# Swaps in a minibinder against a blue copper domain protein

The target is a blue (type 1) copper domain-containing protein from Actinomycetota.

Target sequence: MLVVLLLAGCAPAPPGTPVTGPATAGPDTAPSSPHTSAPAAVEVHLTCTTGNPDAPCVFRPADVSIRAGGTVRWVNDDATYHTVTSTGSLARRVPDGRFNAILDTVGATFTYTFTRPGGYPYYCQPHAEFMTGTVHVL

Starting binder: MTVKEFAKILKKEFPDAKFYLQKQTNTNDYNLSIDFPEENIRVFVSAKGYVGIFKGKDLLEFTFEELSEESLEELIKIIKEVKEQ

Modelled complex:
């Protein structure tokens, strides 16, 4: 299993539940080389192949937790037009200007480093009513 | 035409709607979101011509080949039709 904590080993991740992805083996052991630079980013995948008509597109996983200074990488798994758009509130889903990245091709990526603890909700603008997520910075 | 030019004309057509013109972080383009709170309508328009329109939870999506006077008039017509539903 080459996947970080974003893979739940085929088990679905319920909403609001931490993903049961594989434990990071040897977390006190540095990755292969850059011991003073960026750790591996936590990945979030964008997909419209959910099979759920109430949420045809999702951020997977919708909730992630990272330490301050950590990085999230969003990866578009399909050709559908998506954005990763920050908001102050998932209740209103209005852009707050922190980030607004377009991911409109297969394999497109967006990477963002979070420096301050807190909750950082975000959504996909064209899919605003069902495609949301949150980065929890500890 | 640009998303900014779309926004100017759409504001004249729908003066009571709320317009959000936002620069993309990873391009020099802008996206436009338009909220019609009384009708529970949300419209998204991209610089590449991708359009999403919600009425409540019902989503209508399509793509114009380009942003033009013709696509703008079509968008206005579609929004008016959705508002009547």
């Amino acid at each position: 299993m080459l996947v970080v904590l974003l893979l739940a080993g085929c088990a679905p991740a319920p909403p609001g539940t931490p993903v049961t992805g594989p434990a990071t083996a040897g977390p006190d052991t540095a990755p292969s080389s850059p011991h003073t630079s960026a750790p591996a980013a936590v990945e979030v995948h964008l997909t419209c192949t959910t099979g759920n008509p109430d949420a045809p597109c999702v951020f997977r996983p919708a909730d992630v937790s990272i330490r301050a200074g950590g990085t999230v990488r969003w990866v578009n798994d399909d050709a559908t037009y998506h954005t990763v758009t920050s908001t102050g509130s998932l209740a209103r889903r209005v852009p707050d200007g922190r980030f607004n990245a377009i991911l409109d091709t297969v394999g497109a990526t967006f990477t963002y480093t979070f420096t301050r603890p807190g909750g950082y909700p975000y959504y996909c603008q064209p899919h605003a009513e069902f495609m949301t997520g949150t980065v929890h910075v500890l | 035409m640009t998303v900014k030019e779309f926004a100017k004309i759409l504001k004249k057509e729908f003066p009571d709607a709320k317009f959000y013109l936002q620069k993309q972080t990873n391009t020099n383009d802008y996206n436009l979101s338009i909220d019609f709170p009384e009708e529970n309508i949300r419209v998204f328009v991209s610089a590449k011509g991708y359009v999403g329109i919600f009425k409540g939870k019902d989503l209508l999506e399509f793509t114009f080949e380009e942003l033009s006077e013709e696509s703008l008039e079509e968008l206005i017509k579609i929004i008016k039709e959705v508002k009547e539903q």

All structures, and all calls of stronger, weaker or unchanged binding, are computed rather than measured.

## The binder's sheet and the loop facing target Ile102

Trial 1 makes the swap Asn31Thr in binder strand 2, where the asparagine hydrogen-bonds to target Gln125. Predicted binding is stronger. Threonine keeps that bond and adds one to target Asn100, while binder Gln22 gains bonds to target Gly97 and Asn100. A branched residue that favors strands may steady this polar network. Thr31 enters the parent sequence, the best design so far.

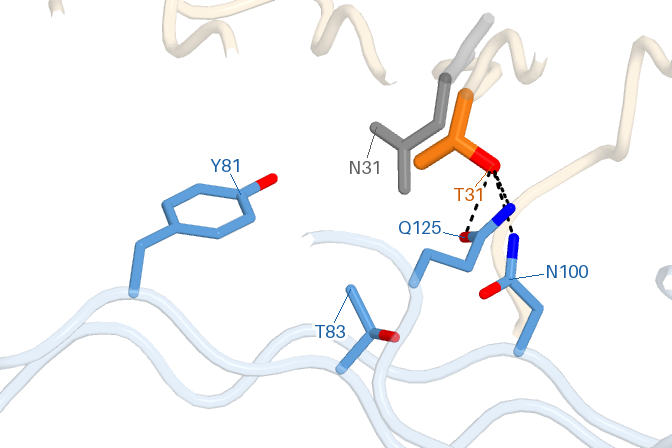
Asn31Thr, with the old side chain gray, the new one orange, and target Tyr81, Thr83, Asn100 and Gln125 blue. Each close-up shows one of several predicted models, with close polar atoms joined by dashes; the text follows the consensus of the predictions, so the two can differ.

Trial 2, Gln24Glu, changes a binder loop residue that rests against target Ile102. The result is a large predicted gain, and the swap is kept. The binder shifts on the target, but glutamate still lies against Ile102, so its contacts do not explain the gain.

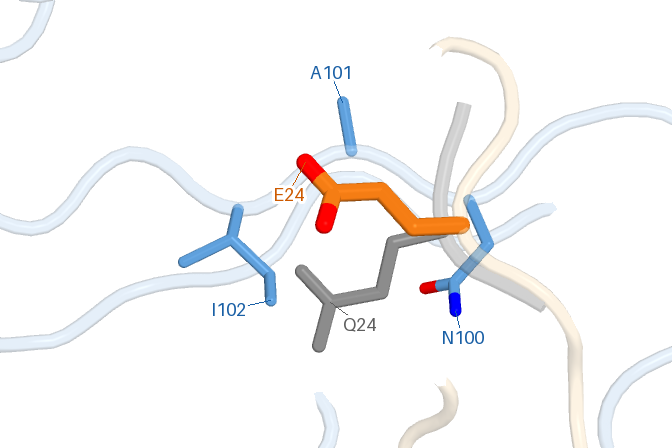
Gln24Glu beside target Asn100, Ala101 and Ile102, with the old binder laid onto the new pose.

## Around target Tyr81 and Pro126

Trial 3 combines Asp35Glu/Tyr50Thr/Leu60Pro/Glu74Lys. Binder Tyr50, in strand 4, lies against target Tyr81 and Pro126, binder Asp35 grazes target Val94, and the other two make no lasting contact. Predicted binding is much weaker, and the parent sequence stays. In a shifted pose, Thr50 misses target Pro126, and binder Gln22, Thr31 and Arg42 lose hydrogen bonds. Proline, which lacks a backbone NH, may disrupt strand 5, though no swap is isolated.

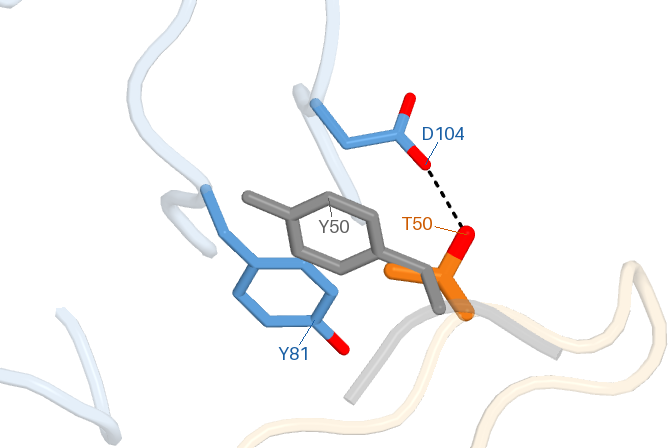
Tyr50Thr near target Tyr81 and Asp104, with the old binder overlaid on the new pose.

Trial 4 tests Gly52Ala in binder strand 4, where glycine has no stable contact with the target. The model finds this design more likely to bind. The new methyl group meets target Pro126, probably filling a small gap, and alanine may also stiffen the strand. The pose shifts and binder Arg42 leaves target Ala128. Ala52 is carried forward.

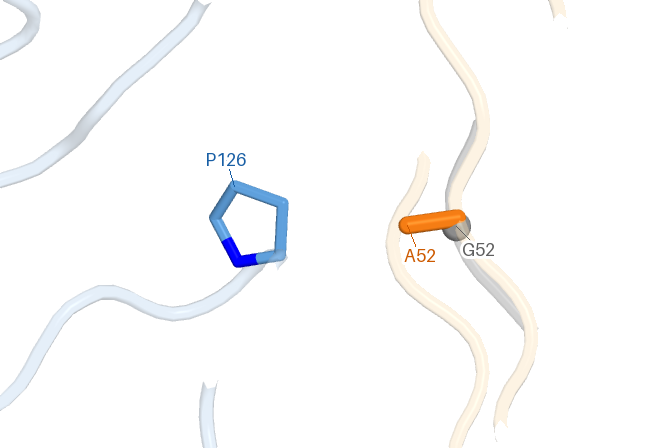
Gly52Ala beside target Pro126.

Trial 5 makes Asn26Gly/Asp29Asn/Phe54Ser/Leu59Val. Binder loop residues Asn26 and Asp29 only brush target Phe110 and Ile102, respectively. In strands 4 and 5, Phe54 covers target His127, Glu129 and Phe130, and Leu59 meets that same Phe130. This is a better predicted binder, and all four swaps join the parent sequence.

Gly26 and Asn29 sit clear of the target, Ser54 skims target Pro126, and Val59 contacts target His127 and Phe130. In the shifted pose, binder Lys57 bonds to the backbone of target Asp54, while some contacts with target Ile102 and Phe110 go. Smaller side chains may let this edge settle differently, but the credit belongs to the group.

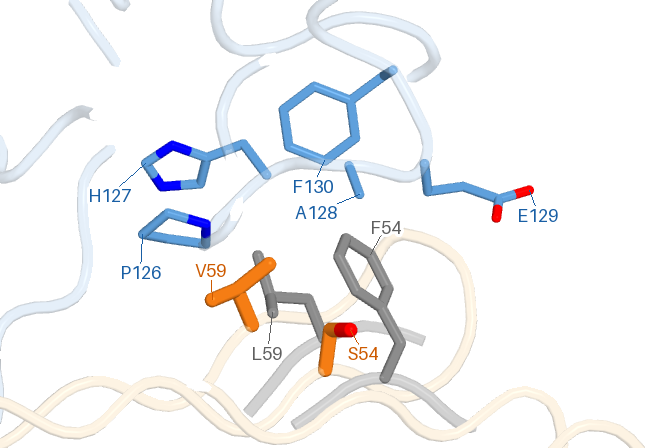
Phe54Ser/Leu59Val beside the target stretch from Pro126 to Phe130.

Trial 6, Tyr50Gln, replaces the binder ring lying on target Tyr81 and Pro126. Predicted binding is about the same, so Tyr50 stays. Glutamine touches only Tyr81, while binder Gln22, Thr25 and Thr31 gain packing in a shifted pose, which may compensate.

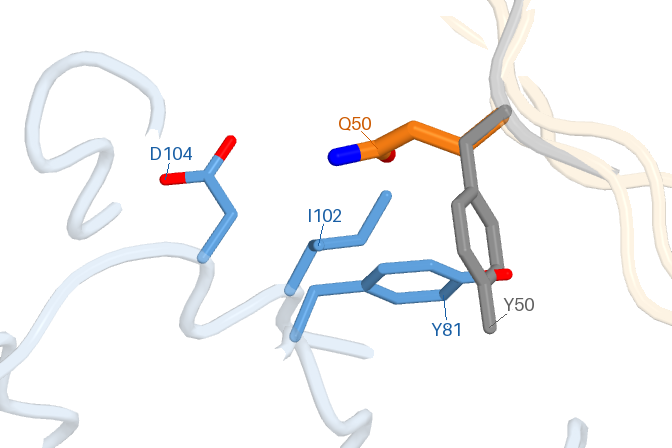
Tyr50Gln near target Tyr81, Ile102 and Asp104, with the old binder overlaid on the new pose.

## The target's Asn100 strand and the interface rim

Trial 7 is Thr25Ser, at a binder loop residue hydrogen-bonded to the backbone of target Asn100. There is no clear predicted gain or loss, and the swap is dropped. Serine makes the same bonds, suggesting that the methyl group matters little, although binder Thr31 loses its bond to target Gln125.

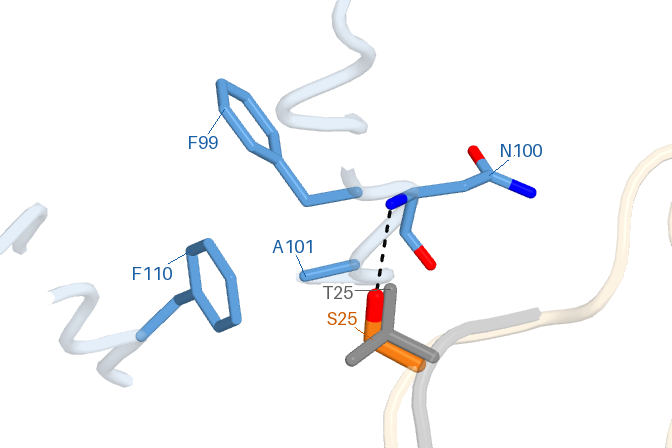
Thr25Ser with target Phe99, Asn100, Ala101 and Phe110.

Trial 8, Ile53Val, shortens a strand 4 residue of the binder that has no persistent target contact. By the model, the design is about as likely to bind. The pose moves, but valine also stays off the target and probably suits the strand equally well. Ile53 remains.

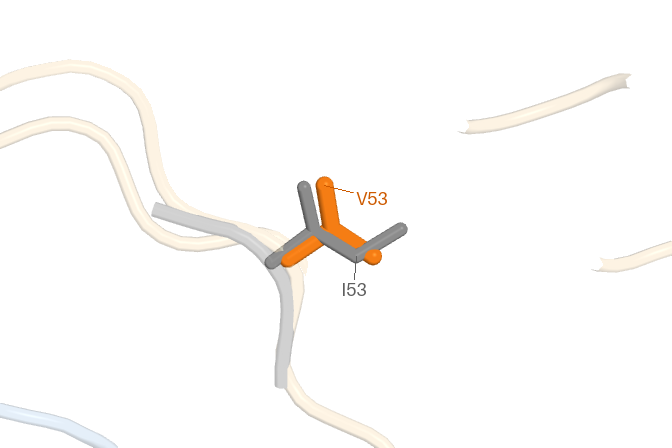
Ile53Val, with the old binder overlaid on the new pose and no target residue close enough to draw.

Trial 9, Tyr50Phe, removes the hydroxyl from the binder ring against target Tyr81 and Pro126. Predicted binding holds level. Phenylalanine preserves both contacts, so the hydroxyl appears dispensable. The parent sequence keeps tyrosine.

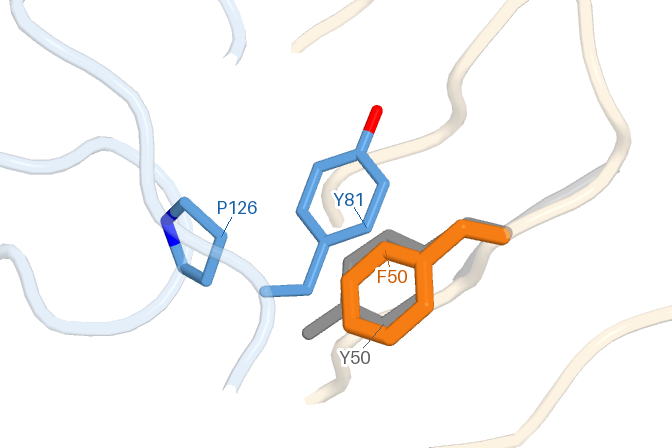
Tyr50Phe with target Tyr81 and Pro126.

Trial 10 places Gly56Asn in a binder loop, where glycine just reaches target Glu129. The design is a comparable predicted binder and is not adopted. Asparagine touches Glu129 just as lightly, apparently too peripheral to matter.

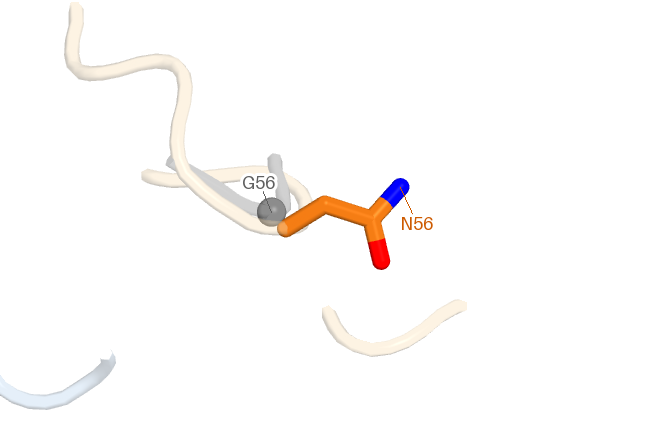
Gly56Asn, with no target residue near enough to draw.

Trial 11, Thr25Asn, revisits the binder residue bonded to the backbone of target Asn100. Predicted binding is essentially unchanged, and Thr25 stays. Asparagine retains the bonds and adds packing against target Phe99, Asn100, Ala101 and Phe110. The bonding shared by threonine, serine and asparagine seems to count for more than extra surface.

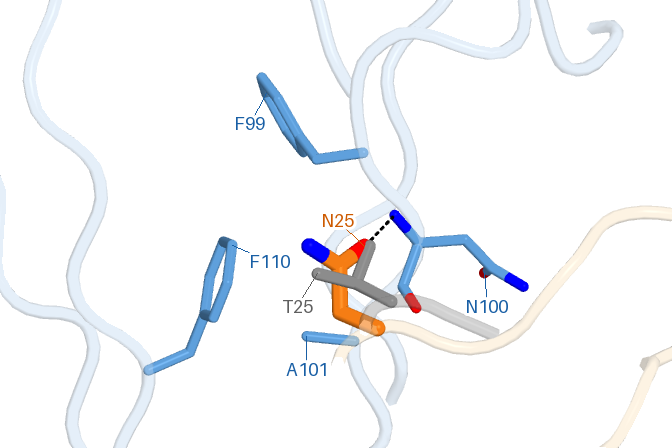
Thr25Asn with target Phe99, Asn100, Ala101 and Phe110.

Trial 12 makes Leu60Glu in binder strand 5, where leucine leans on target Val4. The predicted effect is neutral, and leucine is retained. Glutamate gives up the contact, suggesting that this touch near the target's N-terminus contributes little.

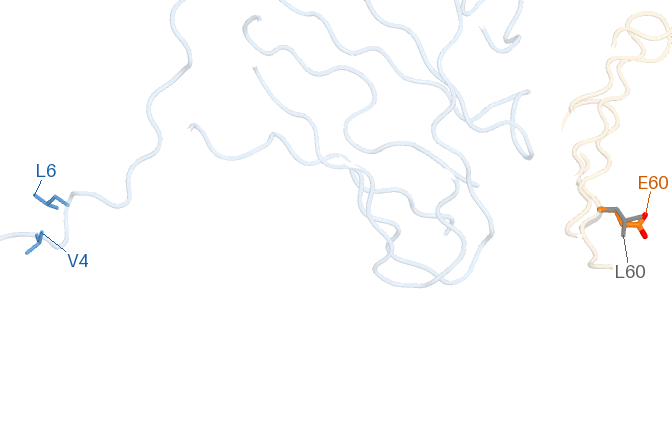
Leu60Glu near target Val4 and Leu6.

## The target loops across the binder's sheet

Trial 13 combines Glu24Leu/Arg42Ala/Lys57Met/Glu74His. Binder Glu24 touches target Ile102, and Arg42, in strand 3, bonds to the backbone of target Arg92 and Arg93 and meets Ala128. Binder Lys57 forms a salt bridge and a hydrogen bond with target Asp54, while helical Glu74 is off the interface. A large predicted loss follows, and the set is discarded.

Ala42 loses touch with the target, Met57 lies against target Asp54 and Phe130 without polar bonds, and Leu24 contacts target Asn100 and Ile102. Losing the arginine and lysine anchors is a plausible cause, but the swaps cannot be separated.

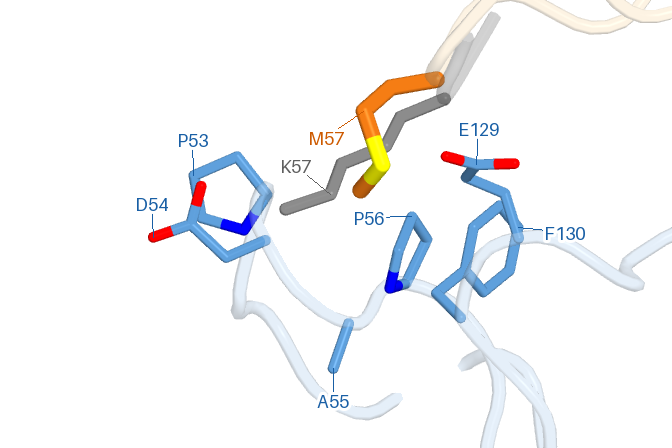
Lys57Met among target Pro53, Asp54, Pro56, Glu129 and Phe130.

Trial 14 tests Asn28Asp/Thr31Ser/Ala52Gly/Asp58Pro. Binder Thr31 bonds to target Asn100 and Gln125, binder Ala52 meets target Pro126, and the other two have no regular partner. Predicted binding is weaker, so none is kept. Ser31 loses target Gln125 and Gly52 loses target Pro126. Pro58 reaches target Phe130, but neighboring binder Lys57 lets go of target Asp54. Together these losses probably outweigh new polar contacts with target Tyr81 and Asp104.

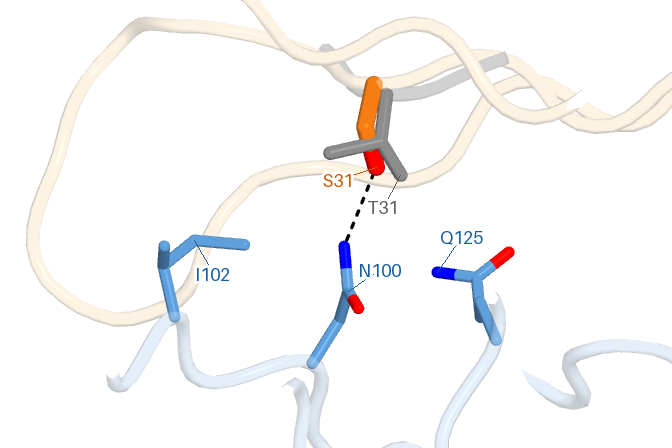
Thr31Ser with target Asn100, Ile102 and Gln125.

Trial 15 makes Tyr20Gln/Glu24Ser/Phe44Leu/Glu61Lys. Binder Tyr20 covers target Val94 and Pro95, and binder Glu24 touches target Ile102. Binder Phe44 sits among target Tyr81, Thr83, Gln125 and Pro126, and binder Glu61 bonds to target His127. The design is a far poorer predicted binder and is set aside.

Gln20 loses target Val94, Ser24 leaves target Ile102, and Leu44 no longer reaches target Tyr81 or Thr83. Lys61 bonds instead to target Thr80 and Tyr81. Reduced aromatic packing and the removal of Glu24 may both contribute.

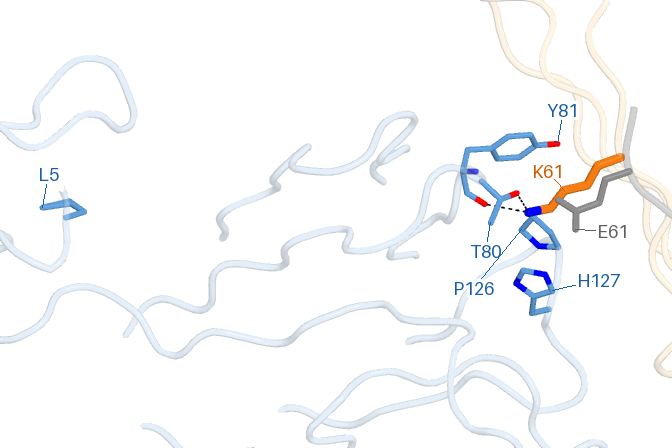
Glu61Lys with target Thr80, Tyr81, Pro126 and His127.

Trial 16, Arg42Tyr, changes only the binder arginine that bonds to the backbone of target Arg92 and Arg93. The outcome is a predicted loss, and arginine stays. In a shifted pose, tyrosine engages target Gln125 instead. Arginine's reach and hydrogen-bond donors probably suit that loop's backbone, despite the nearby positive charge of target Arg93.

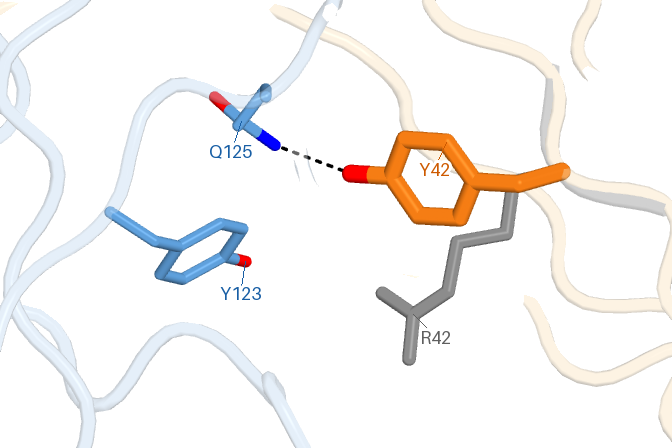
Arg42Tyr near target Tyr123 and Gln125, with the old binder overlaid on the new pose.

Trial 17 combines Gln22Glu/Thr31Ser/Val59Leu/Glu65Lys. Binder Gln22 bonds to the backbone of target Gly97, and binder Thr31 to target Asn100 and Gln125. Binder Val59 touches target His127 and Phe130, while binder Glu65 has no steady partner. By the model, the design is less likely to bind, leaving the parent sequence unchanged.

The bonds to target Gly97 and Gln125 disappear, Leu59 only grazes the target, and binder Lys57 loses packing on target Asp54 and Phe130. Glutamate cannot donate a hydrogen bond as glutamine does, which may explain part of the loss.

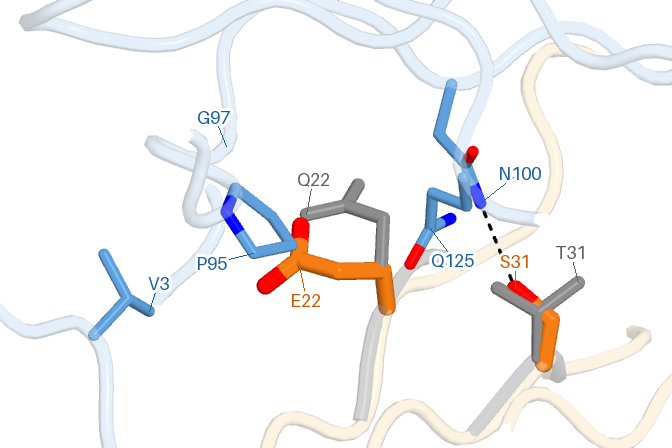
Gln22Glu/Thr31Ser near target Pro95, Gly97, Asn100 and Gln125, with the old binder overlaid on the new pose.

## The edge near the target's N-terminus and Phe130

Trial 18, Glu65Asp, shortens a binder loop residue with no lasting target contact. Predicted binding is much as before, and Glu65 stays. Although the pose shifts, aspartate keeps the charge and also finds no partner, which probably explains the tolerance.

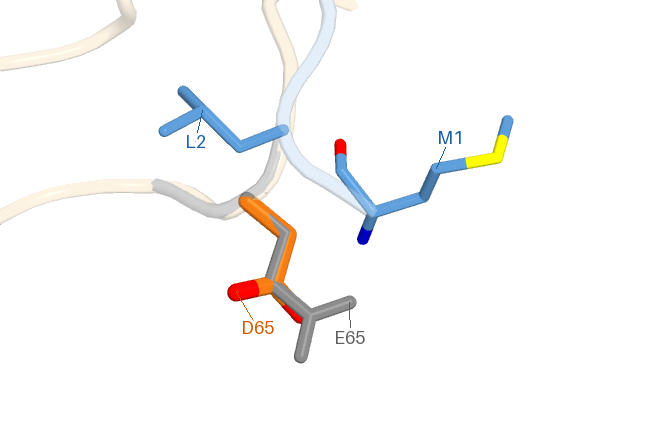
Glu65Asp near target Met1 and Leu2, with the old binder overlaid on the new pose.

Trial 19 makes Val59Trp in binder strand 5, where valine rests on target His127 and Phe130. Predicted binding weakens, and the swap is rejected. Tryptophan keeps target Phe130 but trades His127 for Gly9, Cys10 and Pro56, while binder Lys57 loses packing on target Asp54 and Phe130. The bulky ring probably displaces this edge.

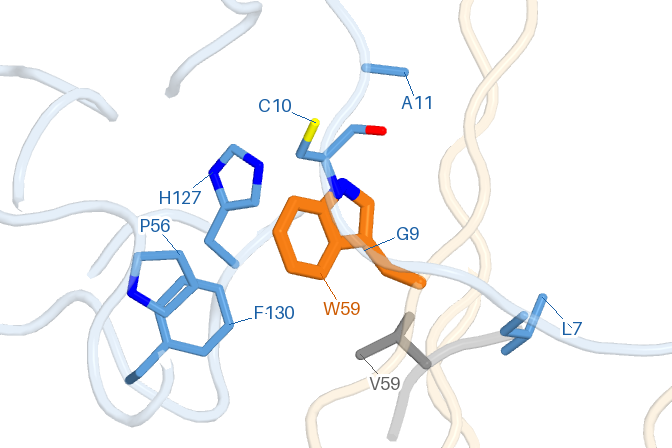
Val59Trp among target Gly9, Cys10, Pro56, His127 and Phe130.

## The whole interface

The best design is the parent sequence from trial 5, carrying Gln24Glu/Asn26Gly/Asp29Asn/Asn31Thr/Gly52Ala/Phe54Ser/Leu59Val. Its predicted binding is far stronger than the starting binder's, and its interface is modelled with confidence.

Final binder: MTVKEFAKILKKEFPDAKFYLQKETGTNNYTLSIDFPEENIRVFVSAKGYVAISKGKDVLEFTFEELSEESLEELIKIIKEVKEQ

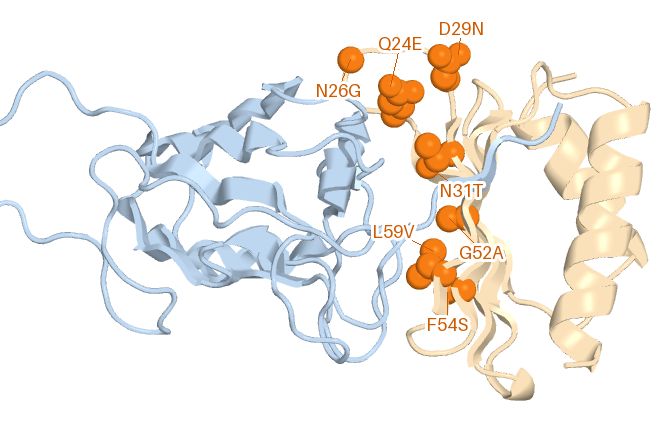
The final complex, with the target pale blue, the binder pale orange, and side chains that differ from the start as orange spheres.

The predictions favor a binder sheet that covers target Tyr81 and Pro126, with hydrogen bonds around that patch. Single swaps give the firmest support to glutamate at binder position 24, threonine at 31 bridging target Asn100 and Gln125, alanine at 52 against target Pro126, arginine at 42 reaching the backbone of target Arg92 and Arg93, and compact valine at 59. Evidence for the binder's aromatic Tyr20 and Phe44, hydrogen-bonding Gln22 and Glu61, and salt-bridging Lys57 comes only from grouped swaps. Binder position 25 accepts small polar residues, and 50 accepts phenylalanine or glutamine.

The predictions disfavor large rings at binder positions 42 and 59 and, less certainly, serine at 31, proline in strand 5, and stripping away the polar anchors to the target's loops.